# Substitutions in an antibody Fv against sporulation initiation phosphotransferase F

The target is sporulation initiation phosphotransferase F from Bacillus subtilis: MMNEKILIVDDQYGIRILLNEVFNKEGYQTFQAANGLQALDIVTKERPDLVLLDMKIPGMDGIEILKRMKVIDENIRVIIMTAYGELDMIQESKELGALTHFAKPFDIDEIRDAVKKYLPLKSN

The starting Fv, numbered sequentially along each chain, is: VH: QVQLVQSGAEVKKPGASVKVSCKAFGYTFTVGSMHWVRQAPGQGLEWVGWINPLYGVTNYAQKFQGRVTMTRDTSISTAYMELSRLRSDDTAVYYCARKILSEEPKYIWGQGTMVTVSS VL: DIQMTQSPSSVSASVGDRVTIACRASESRIGYFNWYQQRPGKAPQLLIYAASNLASGVPSRFSGSGSGTDFTLTINSLQPEDFATYYCQQTEGNVWTFGGGTKLEIK

Modelled complex:
Amino acid sequence: MMNEKILIVDDQYGIRILLNEVFNKEGYQTFQAANGLQALDIVTKERPDLVLLDMKIPGMDGIEILKRMKVIDENIRVIIMTAYGELDMIQESKELGALTHFAKPFDIDEIRDAVKKYLPLKSN
Amino acid sequence: QVQLVQSGAEVKKPGASVKVSCKAFGYTFTVGSMHWVRQAPGQGLEWVGWINPLYGVTNYAQKFQGRVTMTRDTSISTAYMELSRLRSDDTAVYYCARKILSEEPKYIWGQGTMVTVSS
Amino acid sequence: DIQMTQSPSSVSASVGDRVTIACRASESRIGYFNWYQQRPGKAPQLLIYAASNLASGVPSRFSGSGSGTDFTLTINSLQPEDFATYYCQQTEGNVWTFGGGTKLEIK
Repeated sequence: MMNEKILIVDDQYGIRILLNEVFNKEGYQTFQAANGLQALDIVTKERPDLVLLDMKIPGMDGIEILKRMKVIDENIRVIIMTAYGELDMIQESKELGALTHFAKPFDIDEIRDAVKKYLPLKSN
Repeated sequence: QVQLVQSGAEVKKPGASVKVSCKAFGYTFTVGSMHWVRQAPGQGLEWVGWINPLYGVTNYAQKFQGRVTMTRDTSISTAYMELSRLRSDDTAVYYCARKILSEEPKYIWGQGTMVTVSS
Repeated sequence: DIQMTQSPSSVSASVGDRVTIACRASESRIGYFNWYQQRPGKAPQLLIYAASNLASGVPSRFSGSGSGTDFTLTINSLQPEDFATYYCQQTEGNVWTFGGGTKLEIK
């Protein structure tokens, strides 16, 4: 039996582990990537249902990664995490199909609630 | 407002080819993908294939492999579907359609293009 | 390839009736699972997305349910405008597959 799949993309190890633990306890299957290339590989191989995408990863073109994710799977749900005041990036991400955004530092409860809204666990 | 406008009806003989166009309005054409779906008279919906307008990547239903070609011209926000070696059972309405994924996904369909294949 | 088996192929019903339409997928990973309504001579219109969410402007008498491979569209208290053909759809991997359709006719 397969649970709903979440990919966490953040270069900060502590944030990846925290989010991984939160969503594993909720019953999701979780994957982690430290950069965009790892993220695209995991999207191709595992086809997660939802991606938490940190747009602040050094050396990563977050918009290009989002575009490439949508070529792989147009249904992939993406929530971006960004710096405060990144209005143009937020607008462009939403035009590319990002569901919502969170500025860092973020409230774990708010991200948990958003993931439950956009990727509710299936009941039998 | 988002809109897909298709080329007009076509009448073709068996063995010919047809090229249907689908012009996009009200959104950035290269965002997302364009699907093609057909419906023969009195029949159900049948997926033909898909193109990503930004990169030109395509995928076709197995039934149409070798007979369909999907292309686009990003400068005029237009997608094309060409079906070759037409048979009478290719008579159908051909739709372009796309998914716009935001908080609520929207599926936008063109008005359809009737293609009639007859002797 | 994912196959979608929709049943029944047609149903006759009266205004005010409750109608249930079933759709079965051949695999459990199906992307967005959607329901469409198609009136004669018109393009399909989205009713339900992601199995159970009403599209904007769709009356609450429509509901979708199901999980895994088995999905249901229910129409409570049929109205004259509900007599149309209904299709289920799966969307996994940018591939769309439709059920065979259910024609809902006035009795």

Every structure and outcome here comes from a computer prediction, with nothing measured in a laboratory.

## 1. Light-chain T91->D

What does an acidic side chain do in CDR-L3? Light-chain T91->D is computed to be probably unfavorable, so the starting design remains the reference, the best design so far. Both residues hydrogen-bond to target N75, but the pose shifts and heavy-chain Y55 loses its contacts with target E64 and R68. The new charge may sit poorly near target E74.

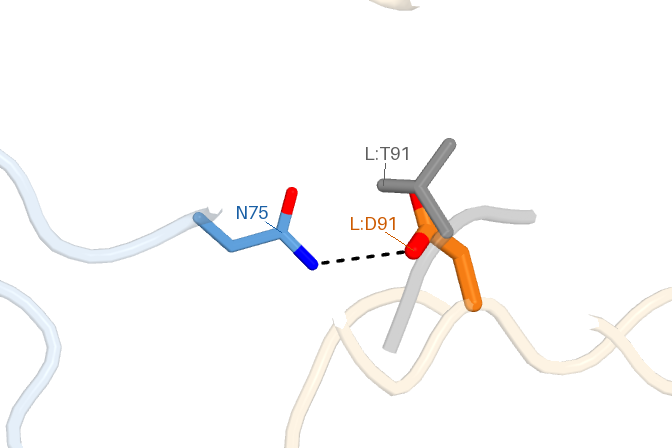
Light-chain T91->D beside target N75, with the old side chain gray, the new one orange and target residues blue. In every panel, a dashed line is a polar contact in that particular model; the text follows the consensus of the predictions, so the two can differ.

## 2. Light-chain T91->N

How does a neutral amide compare? Light-chain T91->N is also computed to be probably unfavorable. The hydrogen bonds to target N75 persist, while heavy-chain E103 loses its bond to target Y118. Charge cannot explain both results, so threonine's branched shape may matter.

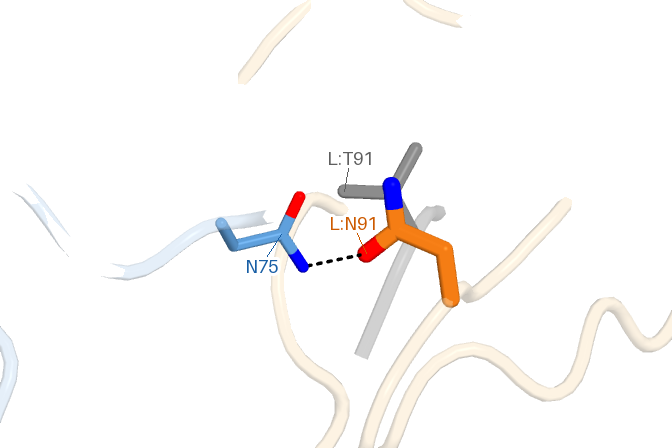
Light-chain T91->N beside target N75.

## 3. Light-chain N94->L

What happens when a CDR-L3 amide becomes hydrophobic? Light-chain N94->L is computed to be strongly unfavorable. Asparagine hydrogen-bonds to the backbone of target V71 and E74 and rests against D73 and E74. Leucine's side chain cannot form such bonds, and the variant has no reliably predicted position on the target.

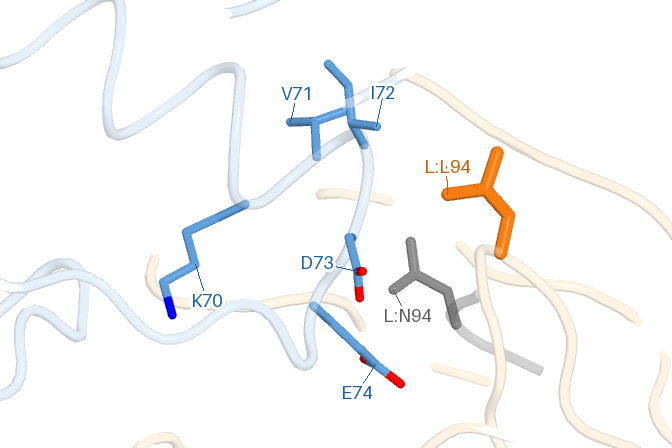
Light-chain N94->L with target residues K70 through E74.

## 4. Light-chain E92->W

How does a large ring fare in place of a CDR-L3 acid? Light-chain E92->W is computed to be unfavorable. Glutamate forms a salt bridge with target R47, whereas tryptophan only lies against it, and light-chain R29 loses its salt bridge to target D49. Removing a like charge near target D73 apparently does not compensate.

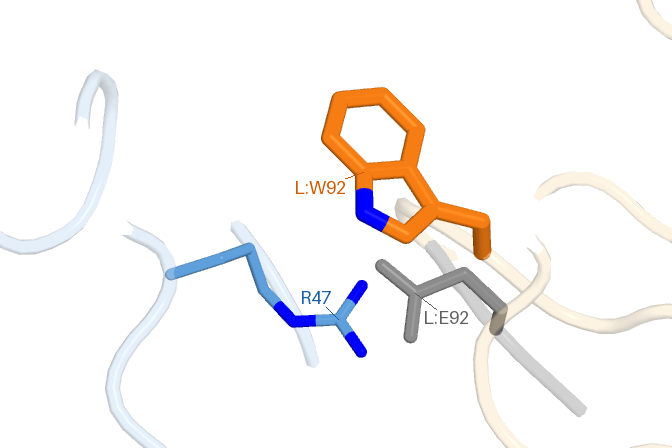
Light-chain E92->W beside target R47.

## 5. Heavy-chain Y55->F

Does this CDR-H2 tyrosine need its hydroxyl? Heavy-chain Y55->F is computed to be about neutral, and the reference stays. The hydrogen bond to target E64 goes, but the ring lies against target E64, K67, R68 and V71, suggesting that packing is its main contribution.

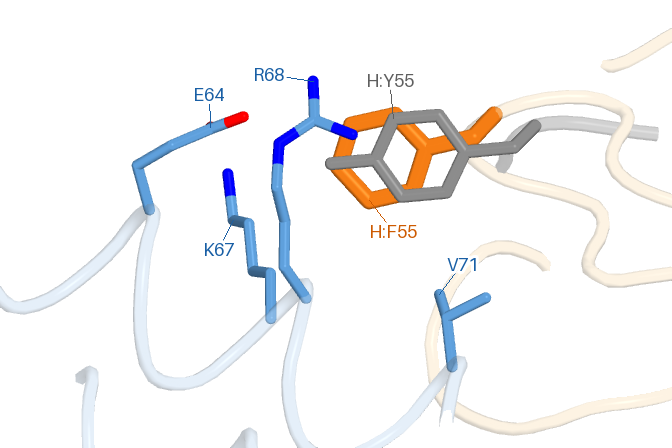
Heavy-chain Y55->F among target E64, K67, R68 and V71.

## 6. Light-chain N94->Y

What about a polar aromatic in CDR-L3? The effect of light-chain N94->Y is computed to be strongly unfavorable. As with leucine, no trustworthy arrangement of the complex emerges. Tyrosine can hydrogen-bond, but it is probably too large to approach the target backbone as asparagine does.

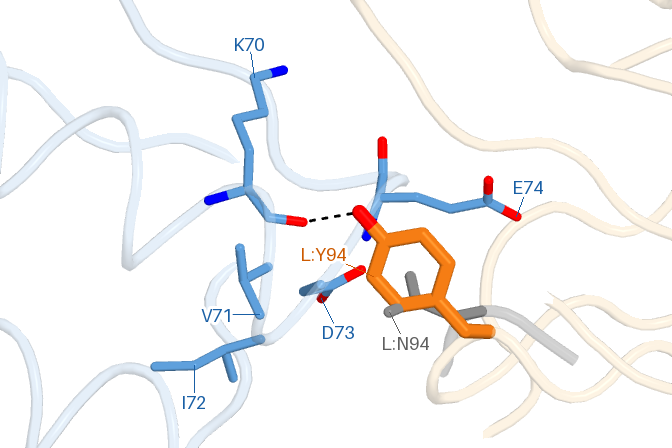
Light-chain N94->Y with target residues K70 through E74.

## 7. Heavy-chain Y55->S

What if CDR-H2 keeps a hydroxyl without the ring? Heavy-chain Y55->S is computed to be strongly unfavorable. The binder's placement becomes too uncertain to interpret. Serine is presumably too short to cover target R68 and V71 as both aromatic residues do.

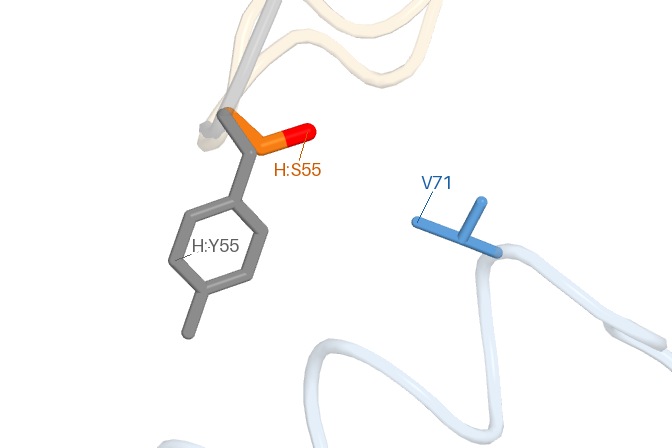
Heavy-chain Y55->S near target V71, with the old binder overlaid on the new pose.

## 8. Light-chain I30->R

What does a positive charge do in CDR-L1? Light-chain I30->R is computed to be strongly favorable, and this variant becomes the reference. Isoleucine has no consistent contact with the target. Arginine forms a salt bridge with target D49, hydrogen-bonds to the backbone of E46 and R47, and lies against R47 and K5 despite their like charge. Either these contacts or the removal of isoleucine could account for the gain.

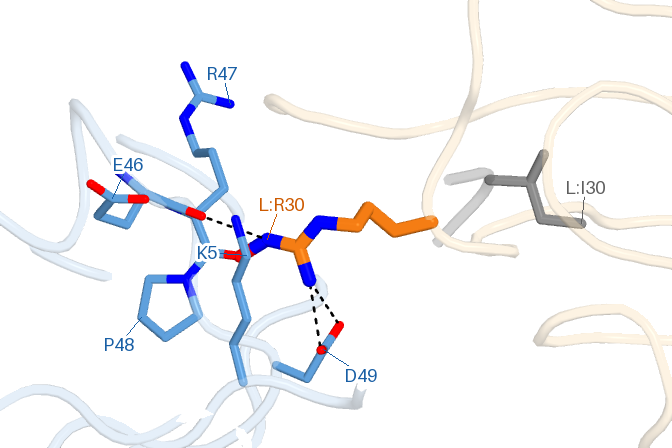
Light-chain I30->R with target K5, E46, R47, P48 and D49.

## 9. Light-chain G31->L

Does a side chain at the neighboring glycine matter? Light-chain G31->L is computed to make little difference and is not kept. Leucine reaches target E4, where glycine has no lasting contact. Meanwhile, heavy-chain L101 leaves target E74 and L96, so gains and losses may cancel.

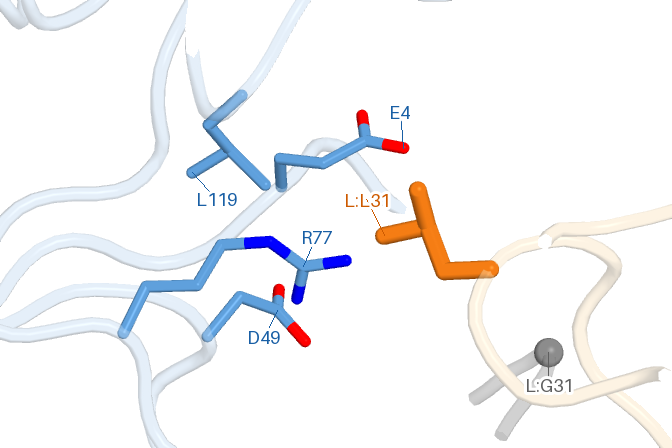
Light-chain G31->L with target E4, D49, R77 and L119.

## 10. Light-chain Y32->Q

How does a flexible amide compare with the CDR-L1 tyrosine? Light-chain Y32->Q is computed to be unfavorable. Glutamine still touches target N75 but lacks the hydrogen bond to target D49, and light-chain R30 loses its hold on target R47. The rigid ring may help organize this patch.

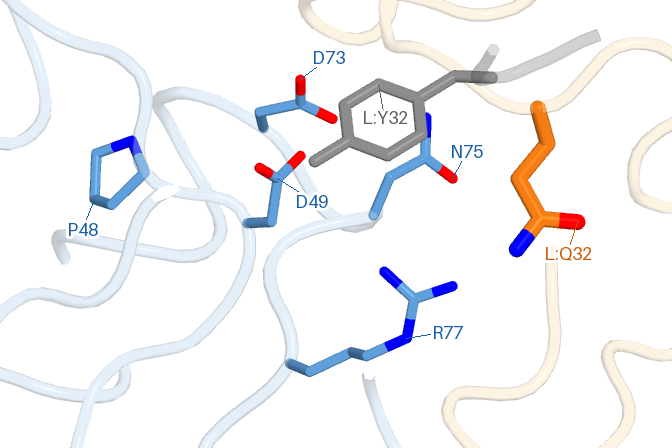
Light-chain Y32->Q with target P48, D49, D73, N75 and R77.

## 11. Heavy-chain Y55->S

How does serine in CDR-H2 fare with light-chain R30 present? Again, heavy-chain Y55->S is computed to be strongly unfavorable. Tyrosine bonds to target E64 and covers K67 and V71, while serine only grazes V71 and the pose shifts. This supports a role for the ring in seating the binder on this helix.

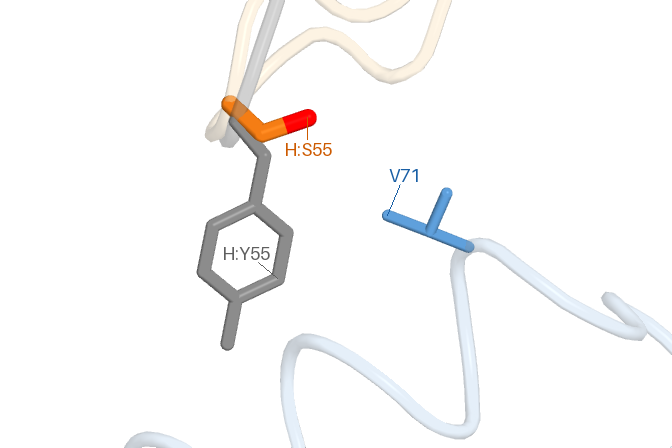
Heavy-chain Y55->S near target V71, with the old binder superimposed on the new pose.

## 12. Light-chain E92->F

What does a ring smaller than tryptophan do in CDR-L3? Light-chain E92->F is computed to be unfavorable. In this reference, glutamate only brushes target R47, D73 and N75, and phenylalanine has similarly faint contact with R47 and N75. These contacts do not explain the result, so glutamate's advantage seems to go beyond a salt bridge.

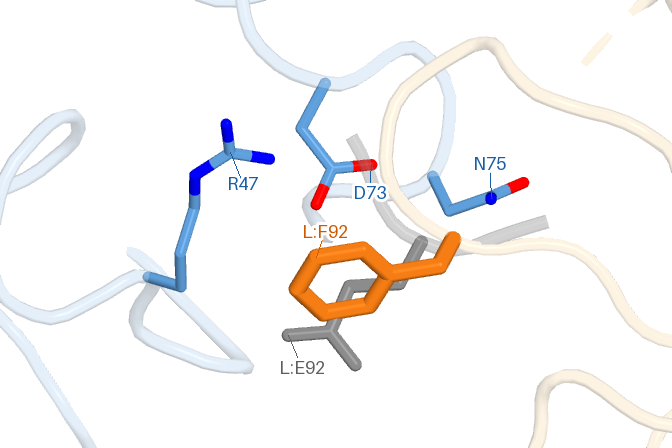
Light-chain E92->F with target R47, D73 and N75.

## 13. Light-chain R30->S

What follows from shortening the new CDR-L1 arginine? Light-chain R30->S is computed to be roughly neutral, and arginine stays. Serine gives up the salt bridge and backbone hydrogen bonds, scarcely reaching target D49. The gain in step 8 may therefore owe more to replacing isoleucine with a polar residue than to arginine's particular contacts.

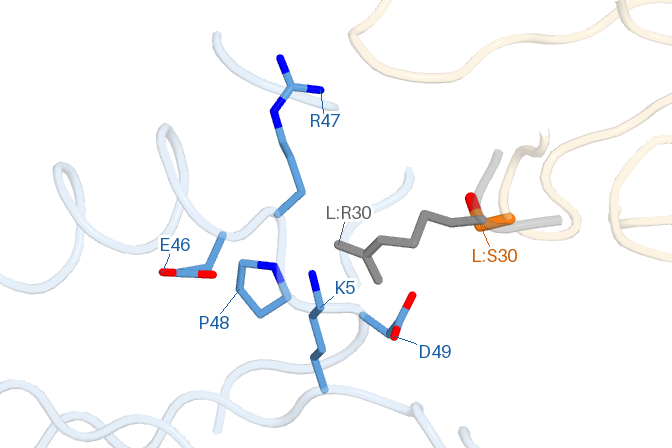
Light-chain R30->S with target K5, E46, R47, P48 and D49.

## 14. Heavy-chain K99->F

How does an aromatic ring fare in place of a CDR-H3 lysine? Heavy-chain K99->F is computed to be favorable and joins the reference. A hydrogen bond to target N75 gives way to packing against target E74. Heavy-chain H35 also regains its bond to E74, and heavy-chain W50 meets target V71. The ring may seat this target loop better than a flexible, charged side chain does.

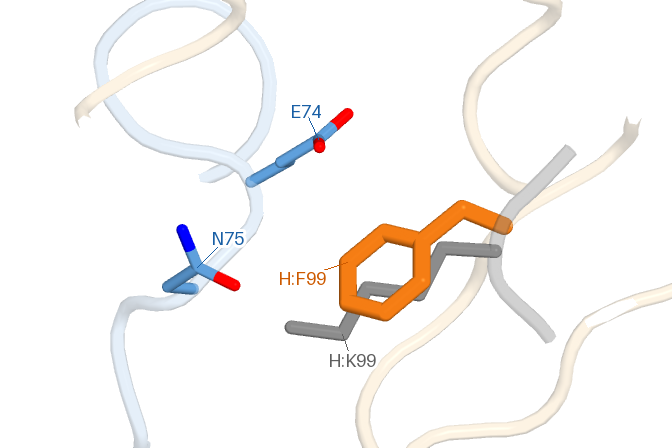
Heavy-chain K99->F beside target E74 and N75.

## 15. Light-chain G93->N

What does an amide do at the CDR-L3 glycine? Light-chain G93->N is computed to be about neutral and is not carried forward. Glycine bonds backbone to backbone with target E74, while asparagine touches and hydrogen-bonds to target R47. The exchange appears to be an even one.

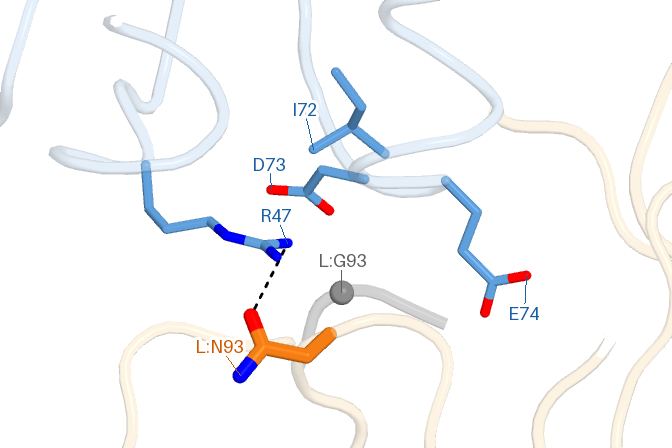
Light-chain G93->N with target R47, I72, D73 and E74.

## 16. Light-chain N94->L

How does the current reference respond to leucine in CDR-L3? Here light-chain N94->L is computed to be unfavorable. Asparagine now only skims target V71, I72 and E74, whereas leucine sits against V71, I72 and D73. The added packing does not explain the loss, though a small polar residue may better suit the backbone groups nearby.

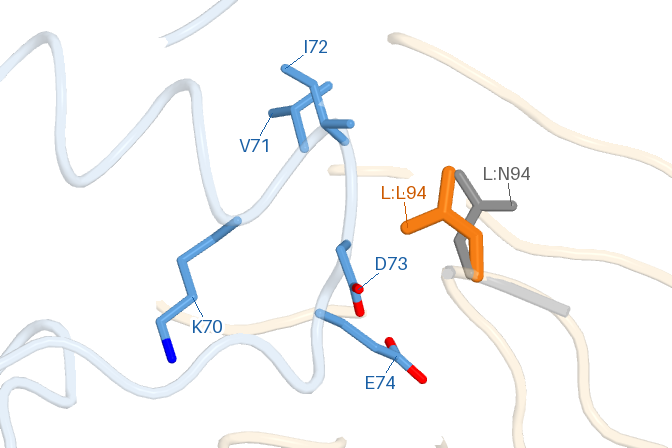
Light-chain N94->L with target residues K70 through E74.

## 17. Light-chain R30->S

Does the CDR-L1 arginine matter alongside heavy-chain F99? Once more, light-chain R30->S is computed to be about neutral, leaving the reference unchanged. Arginine's contacts with target M2, N3, K5 and D49 disappear, and serine just grazes target K122. Light-chain R29 and Y32 engage target D49 instead, which may compensate.

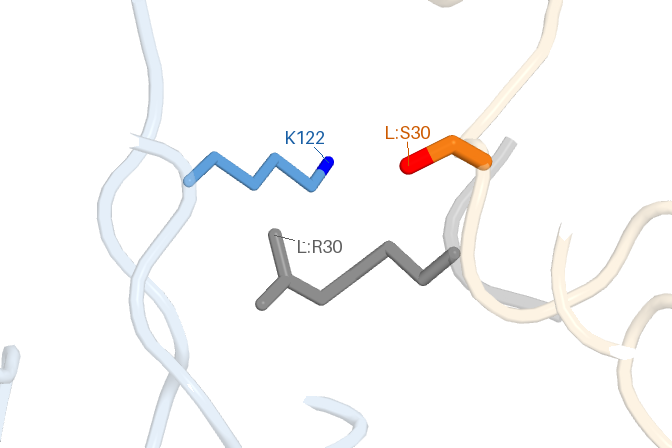
Light-chain R30->S near target K122, with the old binder overlaid on the new pose.

## 18. Light-chain G31->L

What does leucine in CDR-L1 do alongside heavy-chain F99? This time light-chain G31->L is computed to be slightly favorable, and it enters the reference. Glycine hardly reaches target N75, while leucine rests against target R77, probably along its nonpolar stem. Light-chain Y32 regains target D49 and N75, although light-chain R30 loses target N3 and K5.

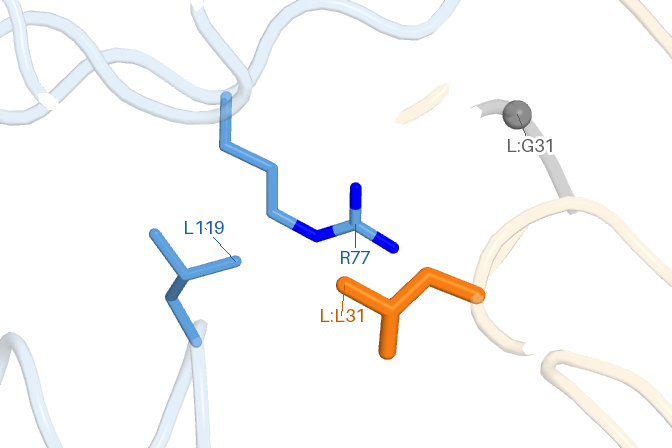
Light-chain G31->L near target R77 and L119, with the old binder superimposed on the new pose.

## 19. Heavy-chain Y55->F

Does the CDR-H2 hydroxyl matter in this setting? Heavy-chain Y55->F is computed to be essentially neutral, so tyrosine stays. The bond to target E64 is lost while packing against target K67, R68 and V71 persists, again pointing to the ring as the useful part.

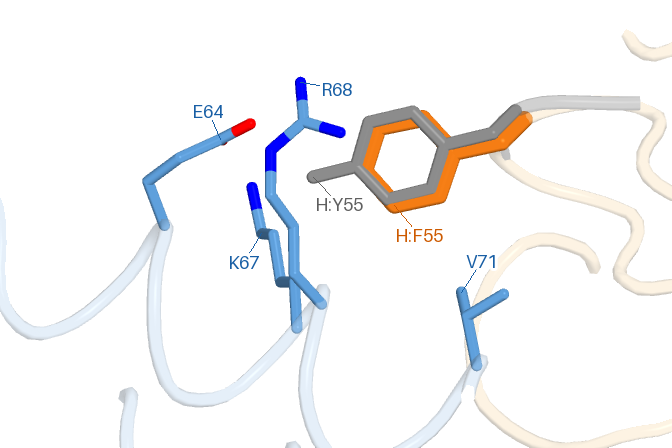
Heavy-chain Y55->F among target E64, K67, R68 and V71.

## The best design and what this target wants

The best design of the series carries light-chain I30->R, light-chain G31->L and heavy-chain K99->F: VH: QVQLVQSGAEVKKPGASVKVSCKAFGYTFTVGSMHWVRQAPGQGLEWVGWINPLYGVTNYAQKFQGRVTMTRDTSISTAYMELSRLRSDDTAVYYCARFILSEEPKYIWGQGTMVTVSS VL: DIQMTQSPSSVSASVGDRVTIACRASESRRLYFNWYQQRPGKAPQLLIYAASNLASGVPSRFSGSGSGTDFTLTINSLQPEDFATYYCQQTEGNVWTFGGGTKLEIK

It is computed to be far more favorable than the start, and its interface is predicted with confidence.

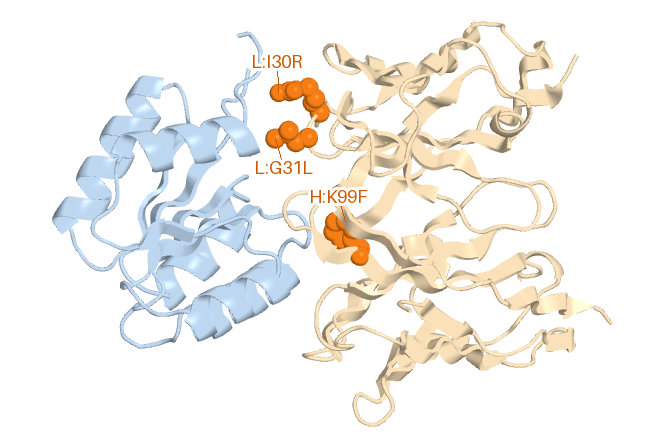
The whole final complex, with the target pale blue, the binder pale orange and side chains that differ from the start as orange spheres.

The predictions favor an aromatic ring at heavy-chain position 55, lying against the target helix at K67, R68 and V71. Tyrosine and phenylalanine serve about equally, while serine is strongly unfavorable.

Target E74 and N75 form the other center of the modelled interface, where phenylalanine is preferred to lysine at heavy-chain position 99. Heavy-chain S33 and H35 and light-chain W96 hydrogen-bond to E74, though no substitution tests them. Around this loop, the predictions favor keeping light-chain Y32, E92, N94 and probably T91.

In CDR-L1, they favor a polar residue over isoleucine at light-chain position 30, with arginine and serine about equal. Leucine at light-chain position 31 adds a little in the design with heavy-chain F99, where it meets target R77.

The substitutions to avoid, by these predictions, are those that remove the ring at heavy-chain position 55 or light-chain position 32, or that put bulky hydrophobic or aromatic side chains at light-chain positions 92 and 94.